# Designing a nanobody against a bacterial cupin domain-containing protein

Target sequence: MQYLNQAKSMIRKRPVPGLEGTMIHGESMTVASWTFVAGTALPEHSHPHEQIALVVEGELELTIGGDLHVLRSGDAAVIPGGTPHSARAVTICRVMDTFHPVREDFR

Starting nanobody sequence, numbered sequentially along the chain: QVQLQESGGGLVQAGGSLRLSCAASGRNFEIAIMGWFRQAPGKEREFVAAVFWEDGEAYNADSVKGRFTISRDNAKNTVSLQMNSLKPEDTAVYYCAALVQSTVTGRWKLYWGQGTQVTVSS

Predicted starting complex, target first:
């Protein structure tokens, strides 16, 4: 069992300029807690991991398999493994992603 | 419970400069990002510039890159926007925005200021 909080060391990643996240890894899942500067675009990519994106605050454009969705606070999307997707922050955003299996590349 | 107060707007001649300020006030919050948006009449609100609060790393929209500089004063919870080489197309209402987290509830919230008018005459 592991307890973590923001005041403790968590792994930080900035995959693109304007996007910062902290990573929490369990045995089979990763949670990434992202903060987006408005206008930040995460280029189209895919990965074998299933992903759930939950917008905590702000407005995020999320394109999944070519279909554009606008997500706001409380909205979520399930991205099946292997599905191309991209994102663009319309406002400053806070977004939580969950992945299964663990994103070893985020270690 | 957080208020954003903008100042520094006004009328300026093309090629001139203005400095906008925005102070965040209230209790029991921590700033994650603070920045500026603008909205011209009949247009959608657009991003101008922002900083990550922890390290002060700044991001600017392409339309203002090289002309506008955002900075923060961590001690005063204040963000400033130095606007140089102003053009008529920079005319807009400028809004301060801050993404904060409550130190009591952990809740995240995006706050907006009331806006300050910037008018650039030719």
């Amino acid at each position: 069992m592991q307890y973590l909080n923001q005041a403790k060391s968590m792994i930080r990643k900035r995959p693109v300029p304007g996007l910062e996240g902290t990573m929490i890894h369990g045995e089979s899942m990763t949670v990434a807690s992202w903060t987006f500067v408005a206008g930040t675009a995460l280029p189209e990519h895919s990965h074998p991991h299933e992903q759930i994106a939950l917008v905590v605050e702000g407005e995020l454009e999320l394109t999944i398999g070519g279909d554009l969705h606008v997500l706001r606070s409380g909205d979520a999307a399930v991205i099946p493994g292997g599905t191309p997707h991209s994102a663009r922050a319309v406002t400053i955003c806070r977004v939580m992603d969950t992945f299964h299996p663990v994103r070893e590349d985020f270690r | 419970q957080v208020q954003l107060q903008e100042s520094g707007g006004g009328l300026v001649q093309a090629g001139g400069s203005l400095r906008l300020s925005c102070a965040a006030s209230g209790r029991n919050f921590e700033i994650a990002i603070m920045g500026w948006f603008r909205q011209a009449p009949g247009k959608e609100r657009e991003f101008v510039a922002a900083v990550f609060w922890e390290d002060g790393e700044a991001y600017n929209a392409d339309s203002v890159k090289g002309r506008f500089t955002i900075s923060r004063d961590n001690a005063k919870n204040t963000v400033s926007l130095q606007m140089n080489s102003l053009k008529p197309e920079d005319t807009a209402v400028y809004y301060c925005a801050a993404l904060v987290q409550s130190t009591v509830t952990g809740r995240w919230k995006l706050y907006w200021g009331q806006g300050t008018q910037v008018t650039v005459s030719s």

All structures and outcomes below are predictions from a structural model, plausible but untested by experiment.

## I33Y + Q101H + L110Y

What happens when three binder positions take aromatic rings? The variant scores below the starting design, which stays the running best. Originally, I33 in CDR1 rests against target T35, V37 and I92. In CDR3, L110 lies against target E57 and I92, with a backbone hydrogen bond to that glutamate, while Q101 grazes target Q6. The model cannot place the variant reliably, so crowding by the rings is only a possibility.

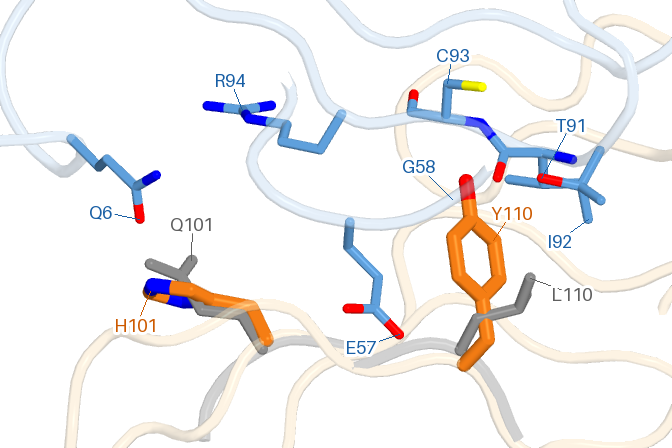
L110Y and Q101H, overlaid on the earlier pose near target Q6, E57 and I92, with old side chains gray, new ones orange and target residues blue. In every panel, a dashed line is a polar contact in that particular model; the description keeps to bonds found in a majority of the models.

## I33L + L99K

How does leucine at binder position 33 fare alongside lysine at 99? Computed binding goes down. L99 normally contacts target E57 and I92. Lysine could in principle pair with the glutamate, but would also bring charge beside the nonpolar isoleucine. No dependable pose emerges, and the two effects cannot be separated.

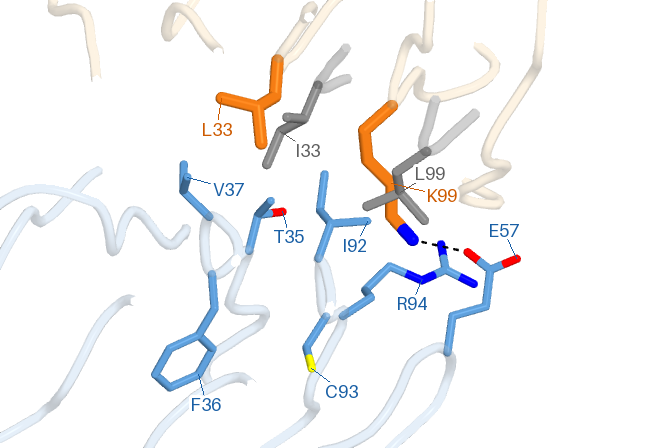
L99K and I33L beside target T35, V37, E57 and I92.

## S102N + K109R

Do two conservative CDR3 replacements matter? This variant scores about level with the running best. Binder position 102 has no lasting target contact as serine or asparagine, and 109 only brushes target E57 as lysine or arginine. Neither replacement is kept.

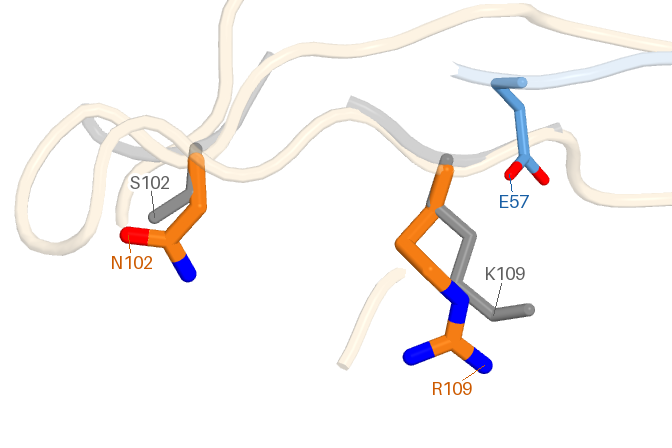
K109R and S102N with target E57.

## A97V + L99Q + L110I

What follows from reshaping three aliphatic CDR3 residues? The calculation disfavors the combination. In the running best, L99 and L110 both lean on target E57 and I92, and A97 just reaches I92. Glutamine adds polarity, while valine and isoleucine branch close to the backbone. Either change might disturb the fit, but the new contacts are uncertain.

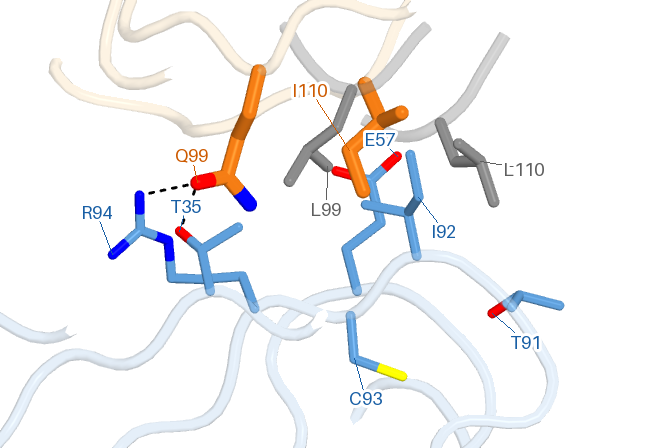
L99Q and L110I near target E57, I92 and R94.

## I33F + Q101L

Does the binder benefit from phenylalanine at 33 and leucine at 101? The pair underperforms in silico and yields no trustworthy pose. Q101 has little contact to lose, whereas I33 sits directly on target T35, V37 and I92. A ring may be too bulky there, although this variant does not isolate it.

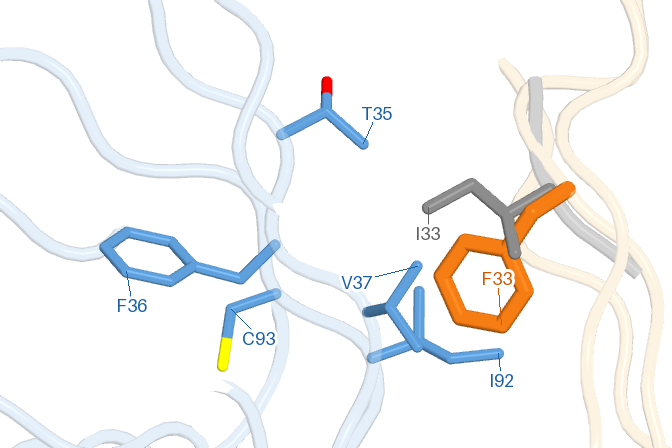
I33F overlaid on the earlier pose, with target T35, V37 and I92.

## Q101E + W108F

What do an added negative charge and a smaller ring do in CDR3? The variant scores below the running best. Binder W108 lies against target V56 and R94, and its broad ring plausibly covers both better than phenylalanine can. With the new pose unresolved, the glutamate may contribute too.

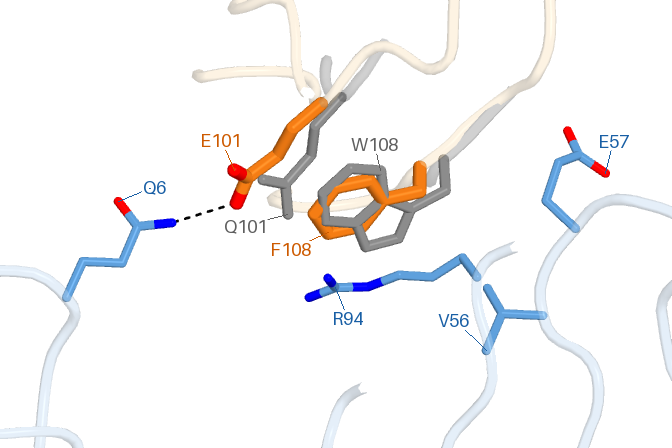
W108F and Q101E with target Q6, V56, E57 and R94.

## D55F + L110N

What if binder position 55 becomes nonpolar while 110 becomes polar? Computed binding goes up, and this variant becomes the running best. In CDR2, D55 gives up a salt bridge with target R14, and F55 settles against target R12 instead. Arginine's long chain and flat charged end can both accommodate a ring.

N110 retains the backbone hydrogen bond with target E57 and trades leucine's nonpolar contacts for a hydrogen bond to the backbone of target I92. A likely repulsion also shifts: binder E57, rather than binder E54, now lies near target E20. Either replacement, or both, could account for the gain.

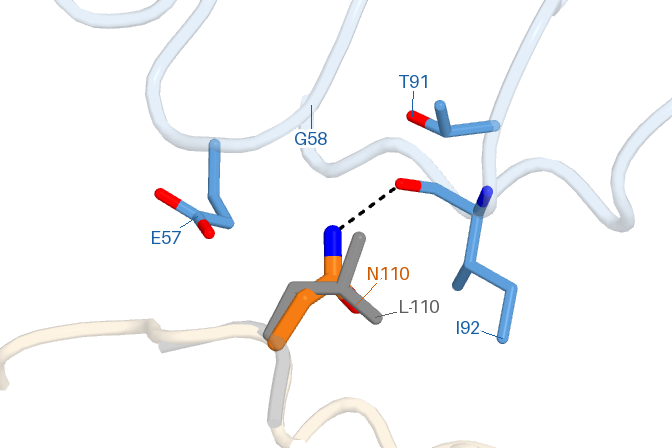
L110N beside target E57, G58, T91 and I92.

## I33Y + L99I

How does the new running best respond to tyrosine at 33 and isoleucine at 99? Computed binding drops sharply. Binder I33 and L99 both touch target I92, so added bulk and shifted branching may upset one shared patch. The model offers no reliable arrangement to confirm this.

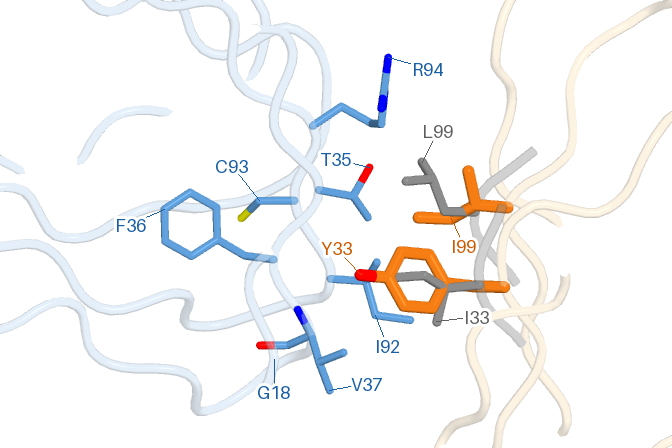
I33Y and L99I near target T35, V37 and I92.

## I33G + N110I

Can binder position 33 shed its side chain while 110 turns nonpolar again? The calculation strongly disfavors this variant and leaves its placement uncertain. Glycine has no side chain to cover target T35, V37 and I92. Isoleucine lacks the amide through which N110 bonds to the backbone of target I92. Both losses may matter.

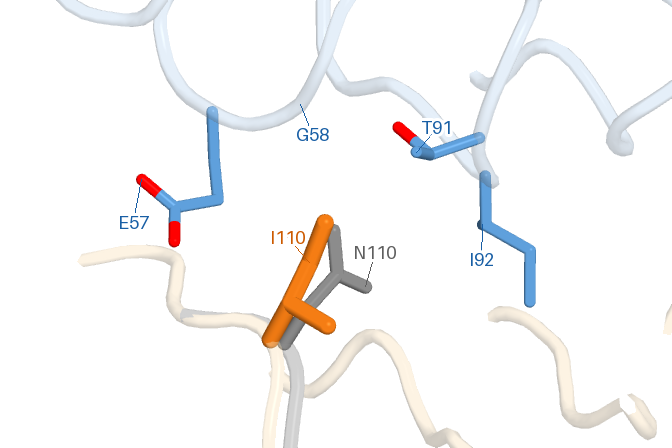
N110I with target E57, G58, T91 and I92.

## F52Y + N110K

What comes of a hydroxyl at binder position 52 and a positive charge at 110? The result scores far below the running best. F52 fits against target G18, E20, T35 and V37, where a hydroxyl may lack room. Lysine might attract target E57, but is probably too long to copy asparagine's bond to the target backbone. Without a credible pose, both explanations remain tentative.

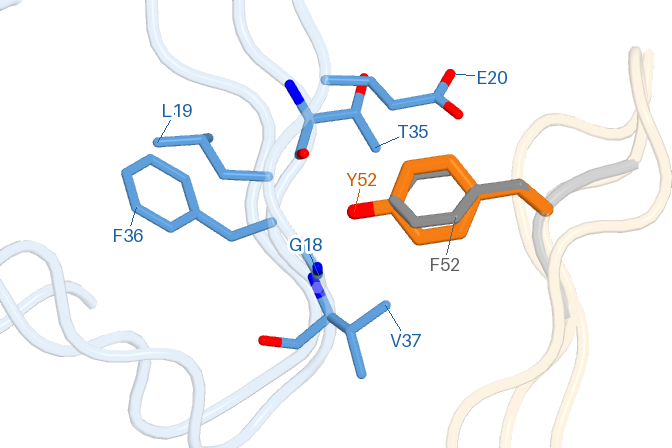
F52Y overlaid on the earlier pose, among target G18, E20, T35 and V37.

## F55L + L99I

Does it matter which nonpolar residues occupy binder positions 55 and 99? This pair underperforms badly in silico, with no settled pose. F55L removes the ring that meets target R12, and L99I moves a branch point beside target E57 and I92. Shape appears to count at one or both sites.

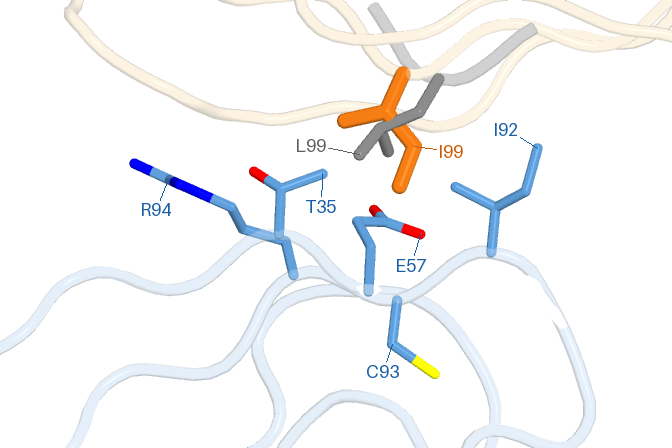
L99I near target T35, E57, I92 and R94.

## F52A + W108F

What is the effect of shrinking two of the binder's aromatic residues? Computed binding falls steeply. Alanine is unlikely to span the surface F52 covers on target G18, E20, T35 and V37, and phenylalanine offers target V56 and R94 less area than tryptophan. Lost packing is a reasonable inference, though the new contacts cannot be assigned.

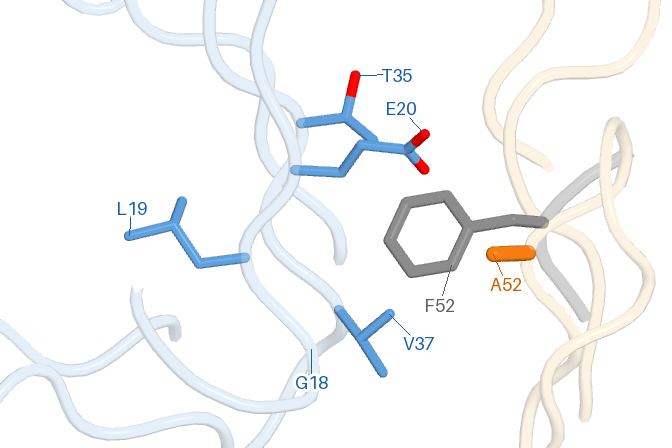
F52A with target G18, E20, T35 and V37.

## L99Y + K109R

Does CDR3 accommodate tyrosine at 99 together with arginine at 109? The variant is heavily disfavored by the calculation and has no well-defined pose. K109R made little difference earlier alongside S102N. Suspicion therefore leans toward the tyrosine, which may not fit where L99 meets target E57 and I92.

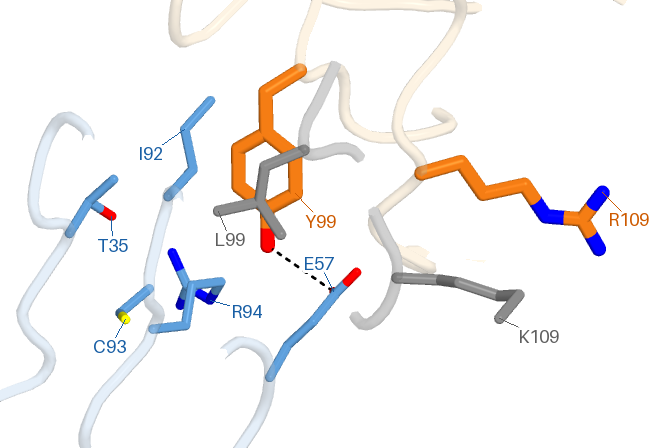
L99Y and K109R near target E57, I92 and R94.

## L99Y + N110S

What if the same tyrosine is paired with serine at binder position 110? This combination also scores far below the running best. Serine is polar, but may be too short to reach the backbone of target I92 as N110 does. The pose is uncertain, and L99Y could explain the loss by itself.

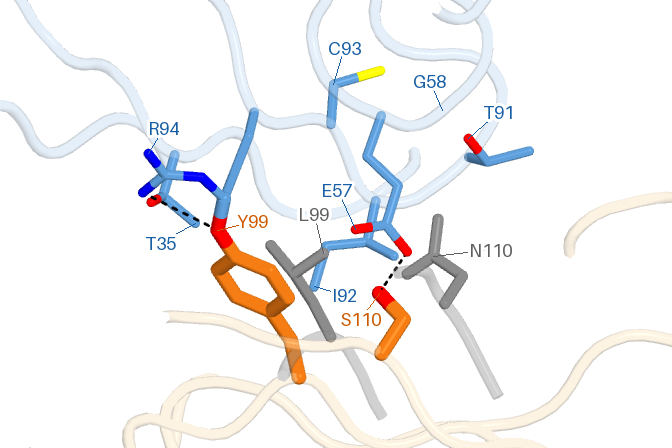
L99Y and N110S with target E57, T91, I92 and R94.

## I33L + W53T + E54I

How does leucine at binder position 33 combine with two CDR2 replacements? The variant outperforms the running best in silico, and all three replacements carry forward. L33 keeps isoleucine's contacts with target T35, V37 and I92, which suggests that lysine was the larger problem in I33L + L99K. Binder position 53 makes no persistent contact before or after.

E54I exchanges a salt bridge with target R12 for packing against the same arginine. Elsewhere, binder F55 gains contact with target E20, binder N110 closes against target I92, and binder E57 is no longer near the like charge of target E20. Closer packing and less repulsion may explain the gain, but no single replacement can claim it.

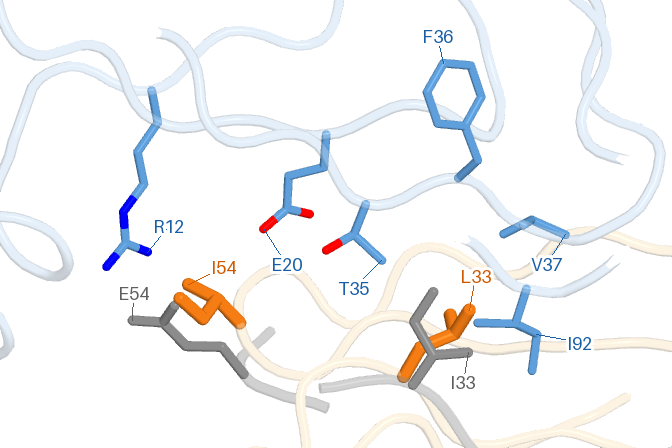
I33L and E54I with target R12, E20, T35, V37 and I92.

## F52L + E57D

What happens when binder positions 52 and 57 each take a smaller side chain of similar character? Computed binding rises sharply, making this the running best. L52 still touches target G18, E20, T35 and V37. Binder D57 preserves the salt bridge with target R14, though it loses glutamate's packing there.

The new contacts appear at neighboring positions. Binder T53 and I54 both form backbone hydrogen bonds with target E20, a strand residue, and I54 also nestles against it. The smaller side chains may together let CDR2 approach this strand more closely.

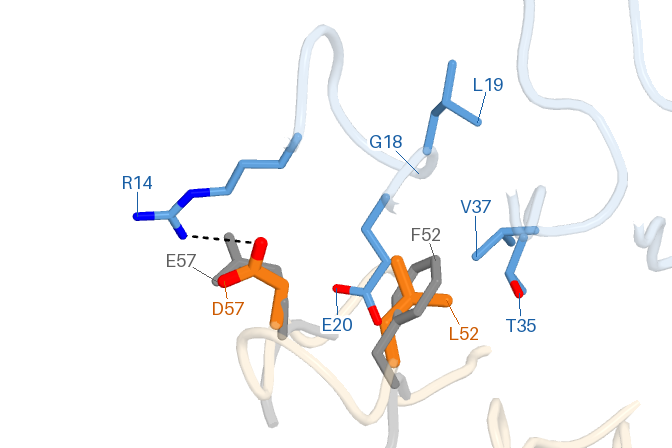
F52L and E57D beside target R14, G18, E20, T35 and V37.

## F55L + D57Q + W108P

How does the binder fare with two aromatic residues and an acid replaced? It scores far below the running best, which is retained. F55 touches target R12, K13, R14 and E20 and has a backbone hydrogen bond with E20, whereas L55 keeps only the packing on R12 and E20. Binder Q57 touches and hydrogen-bonds to target R14, but cannot form the salt bridge.

P108 contacts target V56, E57 and R94, though with a much smaller side chain than tryptophan. Binder L99 also loses contact with target T35 and R94. A new hydrogen bond from binder Q101 to target R94 apparently cannot offset these combined losses.

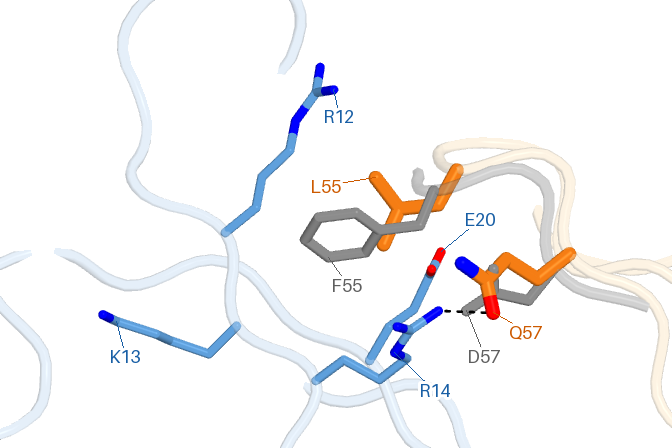
F55L and D57Q with target R12, K13, R14 and E20.

## The resulting design

The best design overall carries I33L + F52L + W53T + E54I + D55F + E57D + L110N. It scores far above the start, and its interface is predicted with confidence.

Final nanobody sequence: QVQLQESGGGLVQAGGSLRLSCAASGRNFEIALMGWFRQAPGKEREFVAAVLTIFGDAYNADSVKGRFTISRDNAKNTVSLQMNSLKPEDTAVYYCAALVQSTVTGRWKNYWGQGTQVTVSS

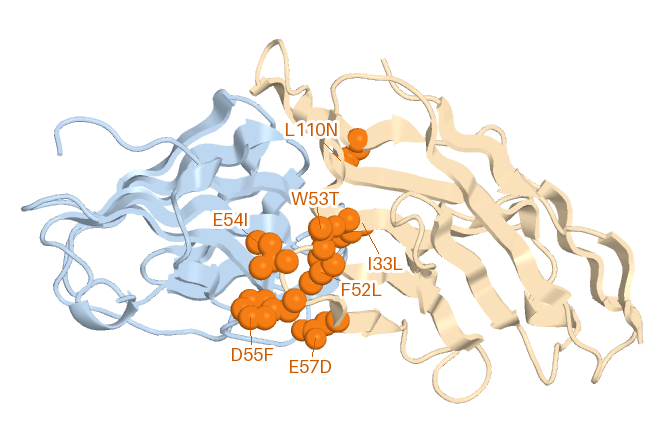
The whole final complex, with the target pale blue, the binder pale orange and side chains that differ from the start as orange spheres.

## What this target wants from a binder

The predictions favor medium-sized aliphatic side chains over the patch formed by target T35, V37 and I92. Binder L33, L52 and L99 cover it, supported by framework F37, F47 and A50 of CDR2, while binder Y59 meets target P17.

In CDR2, they favor backbone hydrogen bonds from binder positions 53 to 55 to target E20, nonpolar I54 and aromatic F55 against target R12, and a short acid at binder position 57 paired with target R14. In CDR3, they favor tryptophan at 108 against target V56 and R94, and asparagine at 110, which bonds with target E57 and the backbone of target I92.

Disfavored variants point to what to avoid in the binder: rings or glycine at 33, alanine or tyrosine at 52, leucine at 55, loss of the charge at 57, smaller residues at 108, and tyrosine, isoleucine, lysine or serine at 110. Every variant that replaces L99 underperforms in silico, even with isoleucine. Because the replacements always come in groups, these preferences are inferred from combinations and remain uncertain for any one position.